Client: The target is a putative tail fiber assembly protein: MEIITAKNVIAYTNQPDALDMEVAFDHLPGQFVTFTARKDDSAEHGRELYVRAMFGEFGEIRTQAQPEYLPSEAEQQRKLDALQAEATLHIAPLQDAKELKLATPQELDKLEALQRYRIALMRLPQSEGWPSSVTWPEMPQ
The starting minibinder is: DRRERRRRAAEGLEELLDLFAEGRVSPKFIAKFMRYLRRVAKNAKDKELGELAKEYVRRFERAEEARRQ

Modelled complex:
Amino acid sequence: MEIITAKNVIAYTNQPDALDMEVAFDHLPGQFVTFTARKDDSAEHGRELYVRAMFGEFGEIRTQAQPEYLPSEAEQQRKLDALQAEATLHIAPLQDAKELKLATPQELDKLEALQRYRIALMRLPQSEGWPSSVTWPEMPQ
Amino acid sequence: DRRERRRRAAEGLEELLDLFAEGRVSPKFIAKFMRYLRRVAKNAKDKELGELAKEYVRRFERAEEARRQ
Repeated sequence: MEIITAKNVIAYTNQPDALDMEVAFDHLPGQFVTFTARKDDSAEHGRELYVRAMFGEFGEIRTQAQPEYLPSEAEQQRKLDALQAEATLHIAPLQDAKELKLATPQELDKLEALQRYRIALMRLPQSEGWPSSVTWPEMPQ
Repeated sequence: DRRERRRRAAEGLEELLDLFAEGRVSPKFIAKFMRYLRRVAKNAKDKELGELAKEYVRRFERAEEARRQ
């Protein structure tokens, strides 16, 4: 497999050691395939393409930003569900103590703080930053 | 720009030289790649790129000689 040429070279600002390009190989005549060439590529032809592209052989290298990784809605929903379950476990015995008129003043204060926390969690999916940029409330101790 | 590209090319060349000195790239590949570098050294419009290519041809030649001994 030998390199015939390449074109449309792109560098990403958050991946300085990698170049995306379209490459024509001699075993695929008339076709350009996408390829990622790396400075530290495991393949000899990947290292070759990187150097040749940086020498300017394949034309201008366009620089683009890649989107930052943002947590998926599924990931954030799992975290939310876990925090709600934990809060509920802590609330349940305190609520029982209140209902039976056995709660101490400190237990009532903690119950209220946990209830306010759980309400804040419930509202997170309706917030402006959901699911990408979430401000997580702190669990009361 | 051209200065940054030359710097990154040199980094790639340095890694290839290190691998060649360690015996971790094929001699057939290096022979082909050196022919490319010699062509760049002779024909480059960017004089500094040509000088970079000349420098690494010399360094690969020294590494090749050292491995024969």

Consultant: All structures and mutation effects discussed here are computed predictions, not measurements.

Client: Is the variant with binder mutations Arg5Lys and Leu13Arg predicted to be the better binder?

Consultant: No, it is predicted to be far worse, with no reliable binding mode. In the binder's first helix, Arg5 lies against target Met54 and Ile61, and Leu13 against target Val51 and Phe55. Putting a charge on that hydrophobic patch is the likelier problem, though the mutations come together.

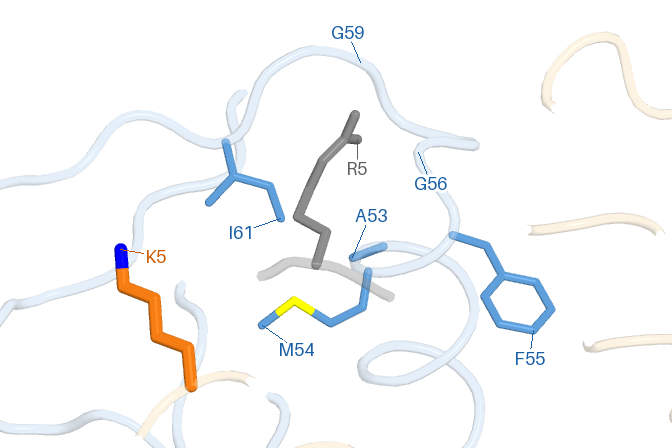
Arg5Lys is laid onto the earlier pose near target Met54 and Ile61, with the old side chain gray, the new one orange and target residues blue. Dashes in these pictures mark polar contacts in a single prediction; the discussion ignores those that don't recur across predictions.

Client: Does Arg5Lys with Phe33Asp gain or lose affinity compared with the incumbent, our best design so far?

Consultant: It loses a great deal of predicted affinity, and its placement is uncertain. Phe33, in the binder's second helix, covers target Glu48 and Val51. Aspartate would remove that cover and set one acid beside another, although Arg5Lys may contribute too.

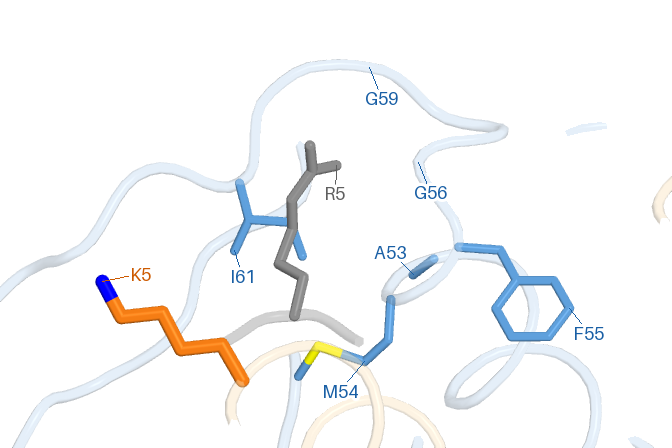
Arg5Lys is overlaid on the earlier pose beside target Met54, Phe55 and Ile61.

Client: Would you expect Arg8Ser with Glu15Lys to help the binder engage the target?

Consultant: No, it should hinder engagement severely, and no dependable complex emerges. Binder Arg8 hydrogen-bonds to the backbone of target Pro16 and touches both that proline and Met54. Binder Glu15 rests against target Lys39 and forms a salt bridge with Arg47. Serine probably cannot reach as far, while lysine would face like charges.

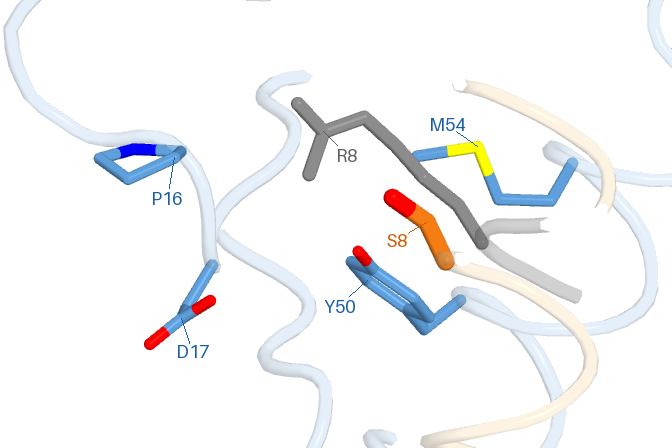
Arg8Ser is shown with target Pro16, Asp17, Tyr50 and Met54.

Client: Does Leu49Phe cost us anything in binding?

Consultant: No, it gains predicted binding and becomes the incumbent. Both side chains reach from the binder's third helix to target Phe55, but the larger aromatic ring plausibly fits it better. Binder Ala53 now meets Phe55 as Tyr36 and Leu37 recede from it, and binder Arg5 adds a hydrogen bond to the backbone of target Met54.

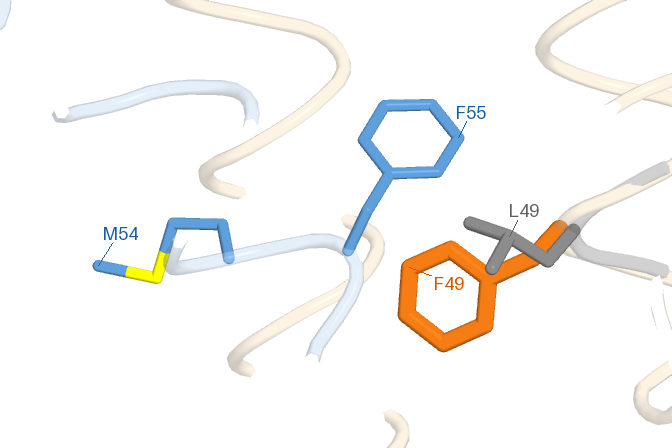
Leu49Phe is shown beside target Met54 and Phe55.

Client: With Phe49 carried forward, is the Arg8Leu and Glu65Ala variant predicted to be better?

Consultant: No, it is predicted to be worse. Leucine still touches target Pro16 and Met54 but cannot donate arginine's hydrogen bond to the Pro16 backbone. Binder Glu15 also loses a salt bridge to target Lys39. Binder position 65 has no lasting target contact either way, so I suspect Arg8Leu, without being able to isolate it.

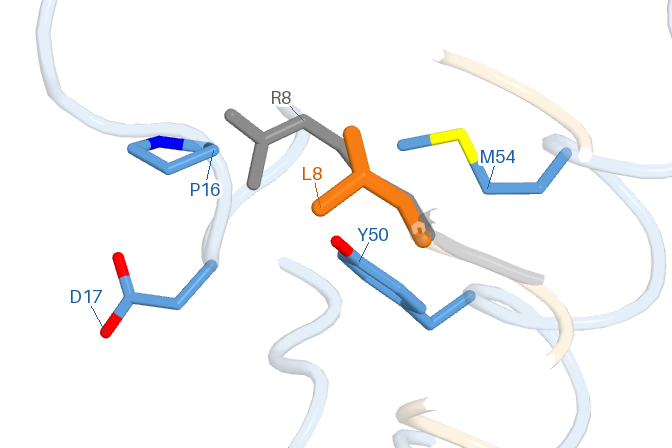
Arg8Leu is shown with target Pro16, Asp17, Tyr50 and Met54.

Client: Does Leu19Ile with Phe29Leu gain or lose affinity?

Consultant: It loses predicted affinity heavily and has no credible docked position. Binder Leu19 leans on target Arg47, while Phe29, in the second helix, spans target Glu44 and Glu48. Both replacements stay hydrophobic, which suggests shape matters: isoleucine branches closer to the backbone, and leucine lacks the broad ring.

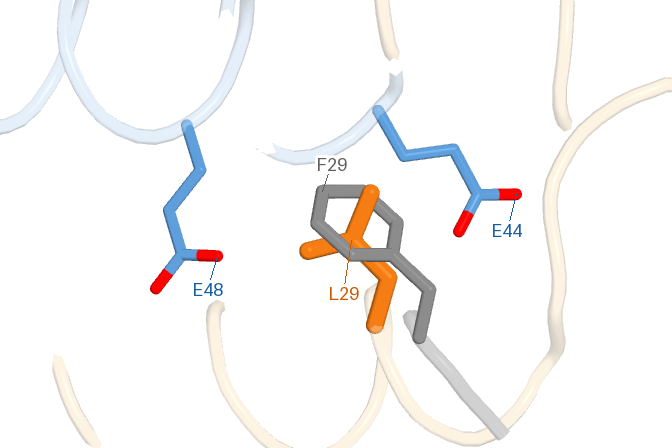
Phe29Leu is shown against target Glu44 and Glu48.

Client: Should Ala9Ile with Val25Arg help engagement?

Consultant: No, predicted engagement seems about unchanged, so the incumbent stays. Binder Ala9 touches target Phe55, and isoleucine reaches Met54 as well. In the binder's loop, Arg25 turns valine's simple contact with target Glu44 into a salt bridge, but neighbouring Ser26 loses its hydrogen bonds to that glutamate. The gains and losses may cancel.

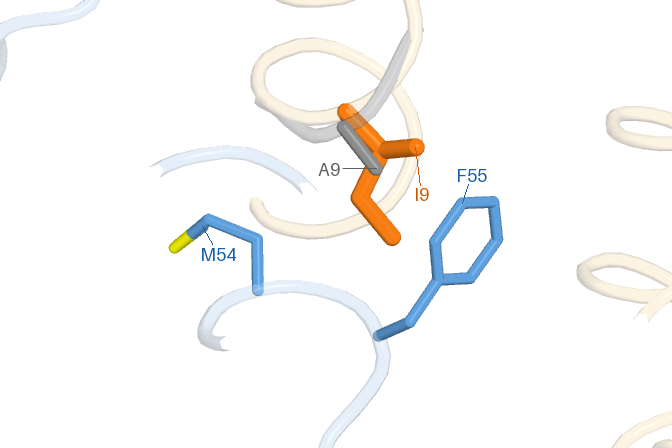
Ala9Ile is shown beside target Met54 and Phe55.

Client: Does Val57Gly cost us any binding?

Consultant: Yes, much of the predicted binding is lost. The contacts do not explain it, since this position in the binder's third helix has no persistent target partner before or after. Glycine may destabilize the helix that presents Phe49 and Ala53.

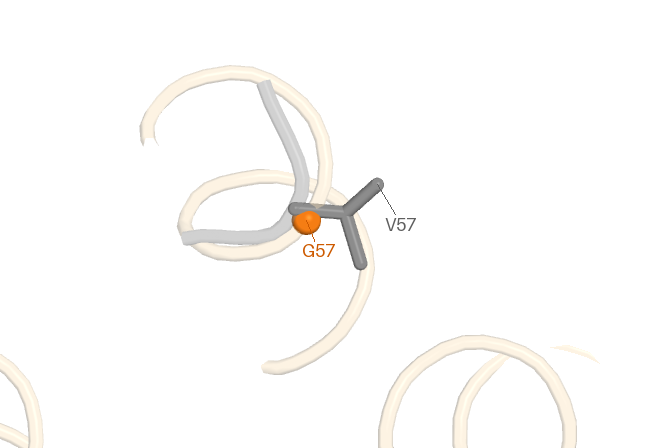
Val57Gly is shown with no target residue close enough to be drawn.

Client: Is the Phe33Met variant predicted to be the better binder?

Consultant: No, it is predicted to be comparable and is not kept. Methionine preserves the contacts with target Glu48 and Val51. Around target Phe55, binder Leu37 moves in while Ala53 drops away. A sizeable nonpolar side chain seems sufficient here, even without a ring.

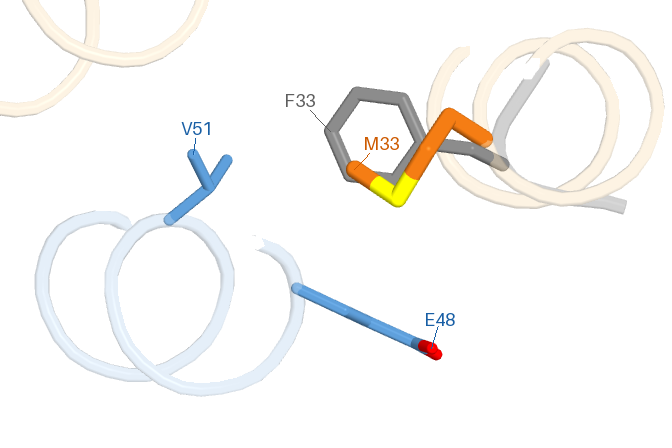
Phe33Met is shown against target Glu48 and Val51.

Client: Does Ser26Thr gain or lose affinity?

Consultant: Neither; predicted affinity is roughly conserved, and the incumbent stands. Like serine, threonine in this binder loop hydrogen-bonds to target Glu44 through both backbone and side chain. It also nestles against the glutamate, apparently to little benefit.

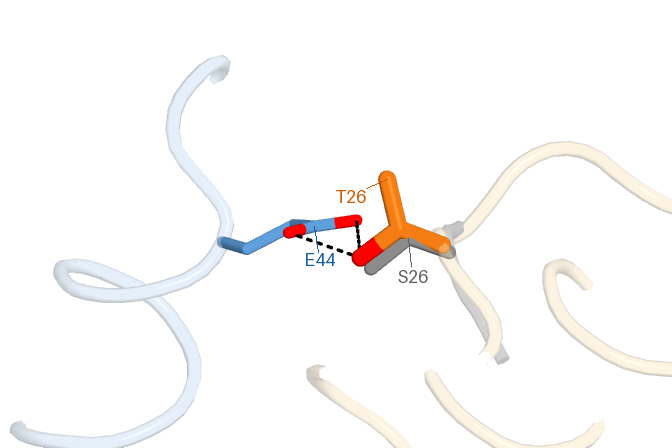
Ser26Thr is shown beside target Glu44.

Client: Would you expect Arg5Val with Phe29Tyr to help?

Consultant: No, it should hinder engagement greatly, leaving no trustworthy arrangement. Valine lacks the reach and hydrogen-bond donors that binder Arg5 uses at target Met54 and Ile61. Tyrosine keeps the ring over target Glu44 and Glu48 but adds a hydroxyl that may not fit. Either could be responsible.

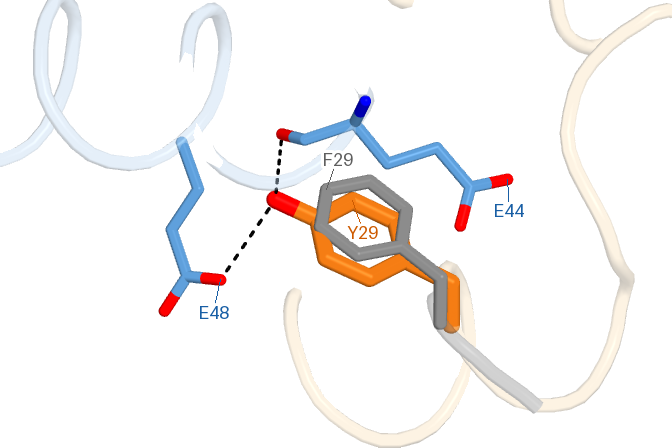
Phe29Tyr is shown with target Glu44 and Glu48.

Client: Is there a binding cost to Phe33Tyr with Leu37Ser?

Consultant: Yes, the predicted loss is large, and the binder has no convincing placement. Tyrosine brings a polar group toward target Glu48 and Val51, where phenylalanine and methionine both serve. Binder Leu37 only grazes target Phe55, but serine might weaken the binder's own hydrophobic core. Their effects cannot be separated.

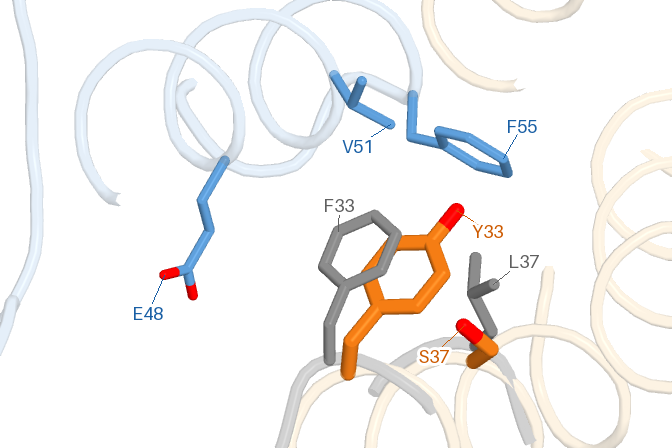
Phe33Tyr and Leu37Ser are laid onto the earlier pose near target Glu48, Val51 and Phe55.

Client: Is the Ala53Asn variant predicted to bind better?

Consultant: No, it is predicted to be far worse, without a well-defined complex. Ala53 offers a methyl group from the binder's third helix to target Phe55. Asparagine is probably too bulky or too polar for that spot, and it also suits helices less well.

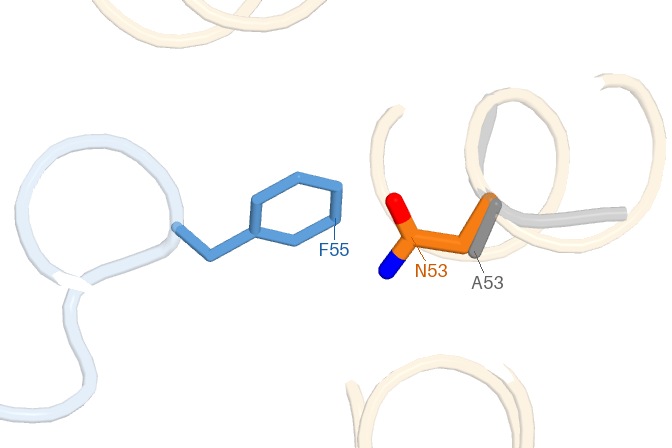
Ala53Asn is overlaid on the earlier pose beside target Phe55.

Client: Does Phe29Arg gain or lose affinity?

Consultant: It loses predicted affinity by a wide margin. Arginine forms salt bridges with target Glu44 and Glu48, which the ring previously covered, and hydrogen-bonds to target His45. However, binder Glu15 loses its bridges to target Lys39 and Arg47, and binder Ser26 its backbone bond to Glu44. Matching the local charge apparently cannot replace the ring's fit.

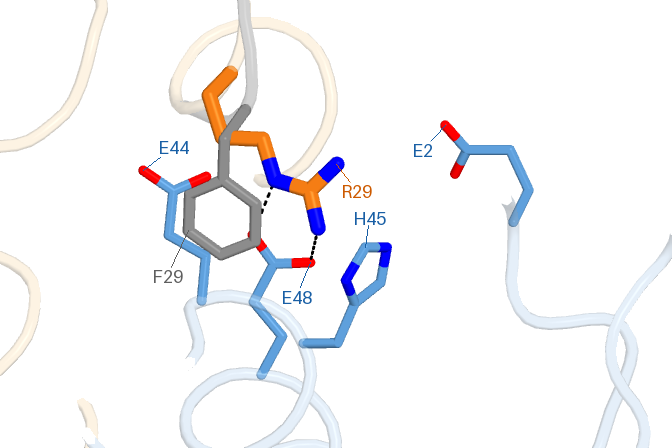
Phe29Arg is shown among target Glu2, Glu44, His45 and Glu48.

Client: Would you expect Phe29Ser to help engagement?

Consultant: No, it should hinder it badly. Serine hydrogen-bonds to target Glu48, but the ring's broad contact is gone and the binder shifts. Binder Leu16 moves onto target Glu48 and Val51, Arg5 loses target Ile61 and its bond to Met54, and Arg8 slips off target Pro16. I infer that Phe29 helps seat the whole binder.

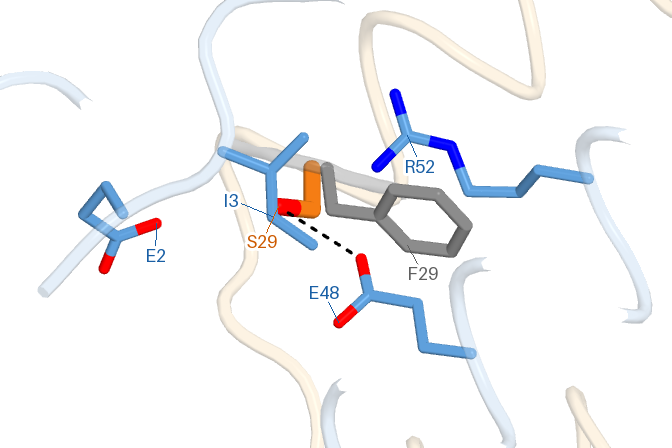
Phe29Ser is shown with the old binder laid onto the new pose, near target Glu2, Ile3, Glu48 and Arg52.

Client: Does Gly12Ala with Val25Leu cost us anything?

Consultant: No, it gains predicted binding and becomes the incumbent. Binder Gly12 only skims target Lys39 and Val51, whereas alanine settles against Lys39 and Tyr50 and may also steady the first helix. Leu25 has a fainter contact with target Glu44 than valine does, and binder Glu11 no longer sits near the like-charged target Asp17. Alanine is the more plausible source of the gain, but neither mutation appears alone.

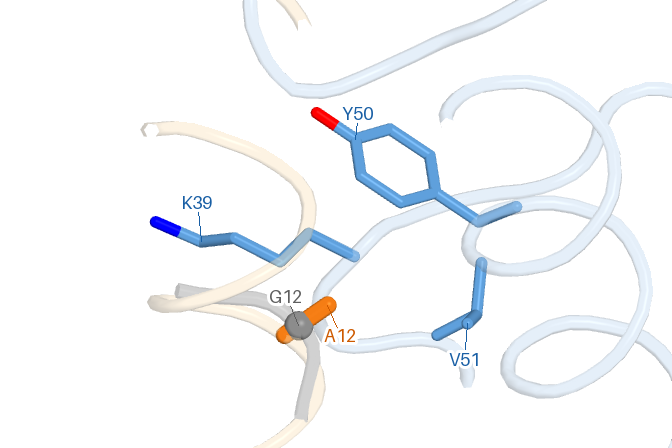
Gly12Ala is shown with target Lys39, Tyr50 and Val51.

Client: With Ala12 and Leu25 carried forward, is the Arg5Lys and Leu52Tyr variant predicted to be better?

Consultant: No, it is predicted to be worse. Lysine keeps the contacts with target Met54 and Ile61 but loses the hydrogen bond to the Met54 backbone. In the binder's third helix, Tyr52 touches target Phe55 as leucine does, but binder Ala53 loses that contact while Tyr36 and Leu37 gain it. Binder Glu11 also returns near target Asp17. Either mutation could account for the decline.

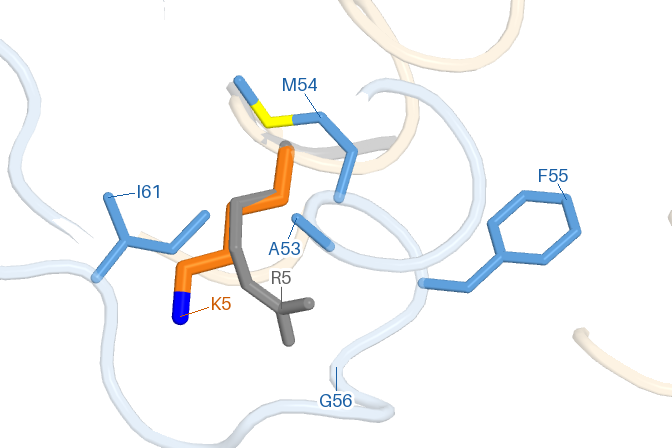
Arg5Lys is shown near target Met54, Phe55 and Ile61.

Client: Which design is best overall?

Consultant: The one with Gly12Ala, Val25Leu and Leu49Phe, which has a confidently modelled interface and is predicted to bind far better than the start: DRRERRRRAAEALEELLDLFAEGRLSPKFIAKFMRYLRRVAKNAKDKEFGELAKEYVRRFERAEEARRQ

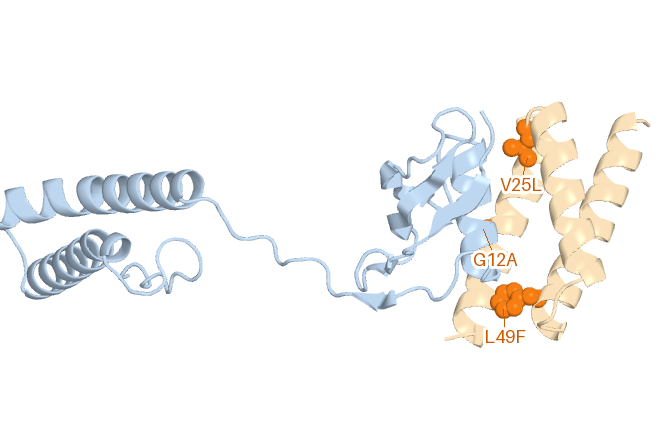
The final complex has the target in pale blue, the binder in pale orange and the side chains that differ from the start as orange spheres.

Client: What does this target want from a binder?

Consultant: The predictions favor a close-fitting nonpolar surface around target Phe55 and Val51, supplied by binder Ala9, Leu13, Val40, Phe49, Leu52 and Ala53, with phenylalanine or methionine at 33. They favor phenylalanine at binder position 29, across target Glu44 and Glu48, and the best design tucks Ala12 against target Lys39 and Tyr50 and lays Leu16 and Leu19 along target Arg47.

Around that surface, they favor keeping binder Arg5 and Arg8 for hydrogen bonds to the target backbone, Glu15 for target Lys39 and Arg47, and serine or threonine at 26 for target Glu44, though the evidence for positions 5, 8 and 15 comes from paired mutations. They argue against polar or charged replacements in the nonpolar surface, against trading Phe29 for salt bridges or a small side chain, and against glycine at binder position 57, even though it lies away from the target.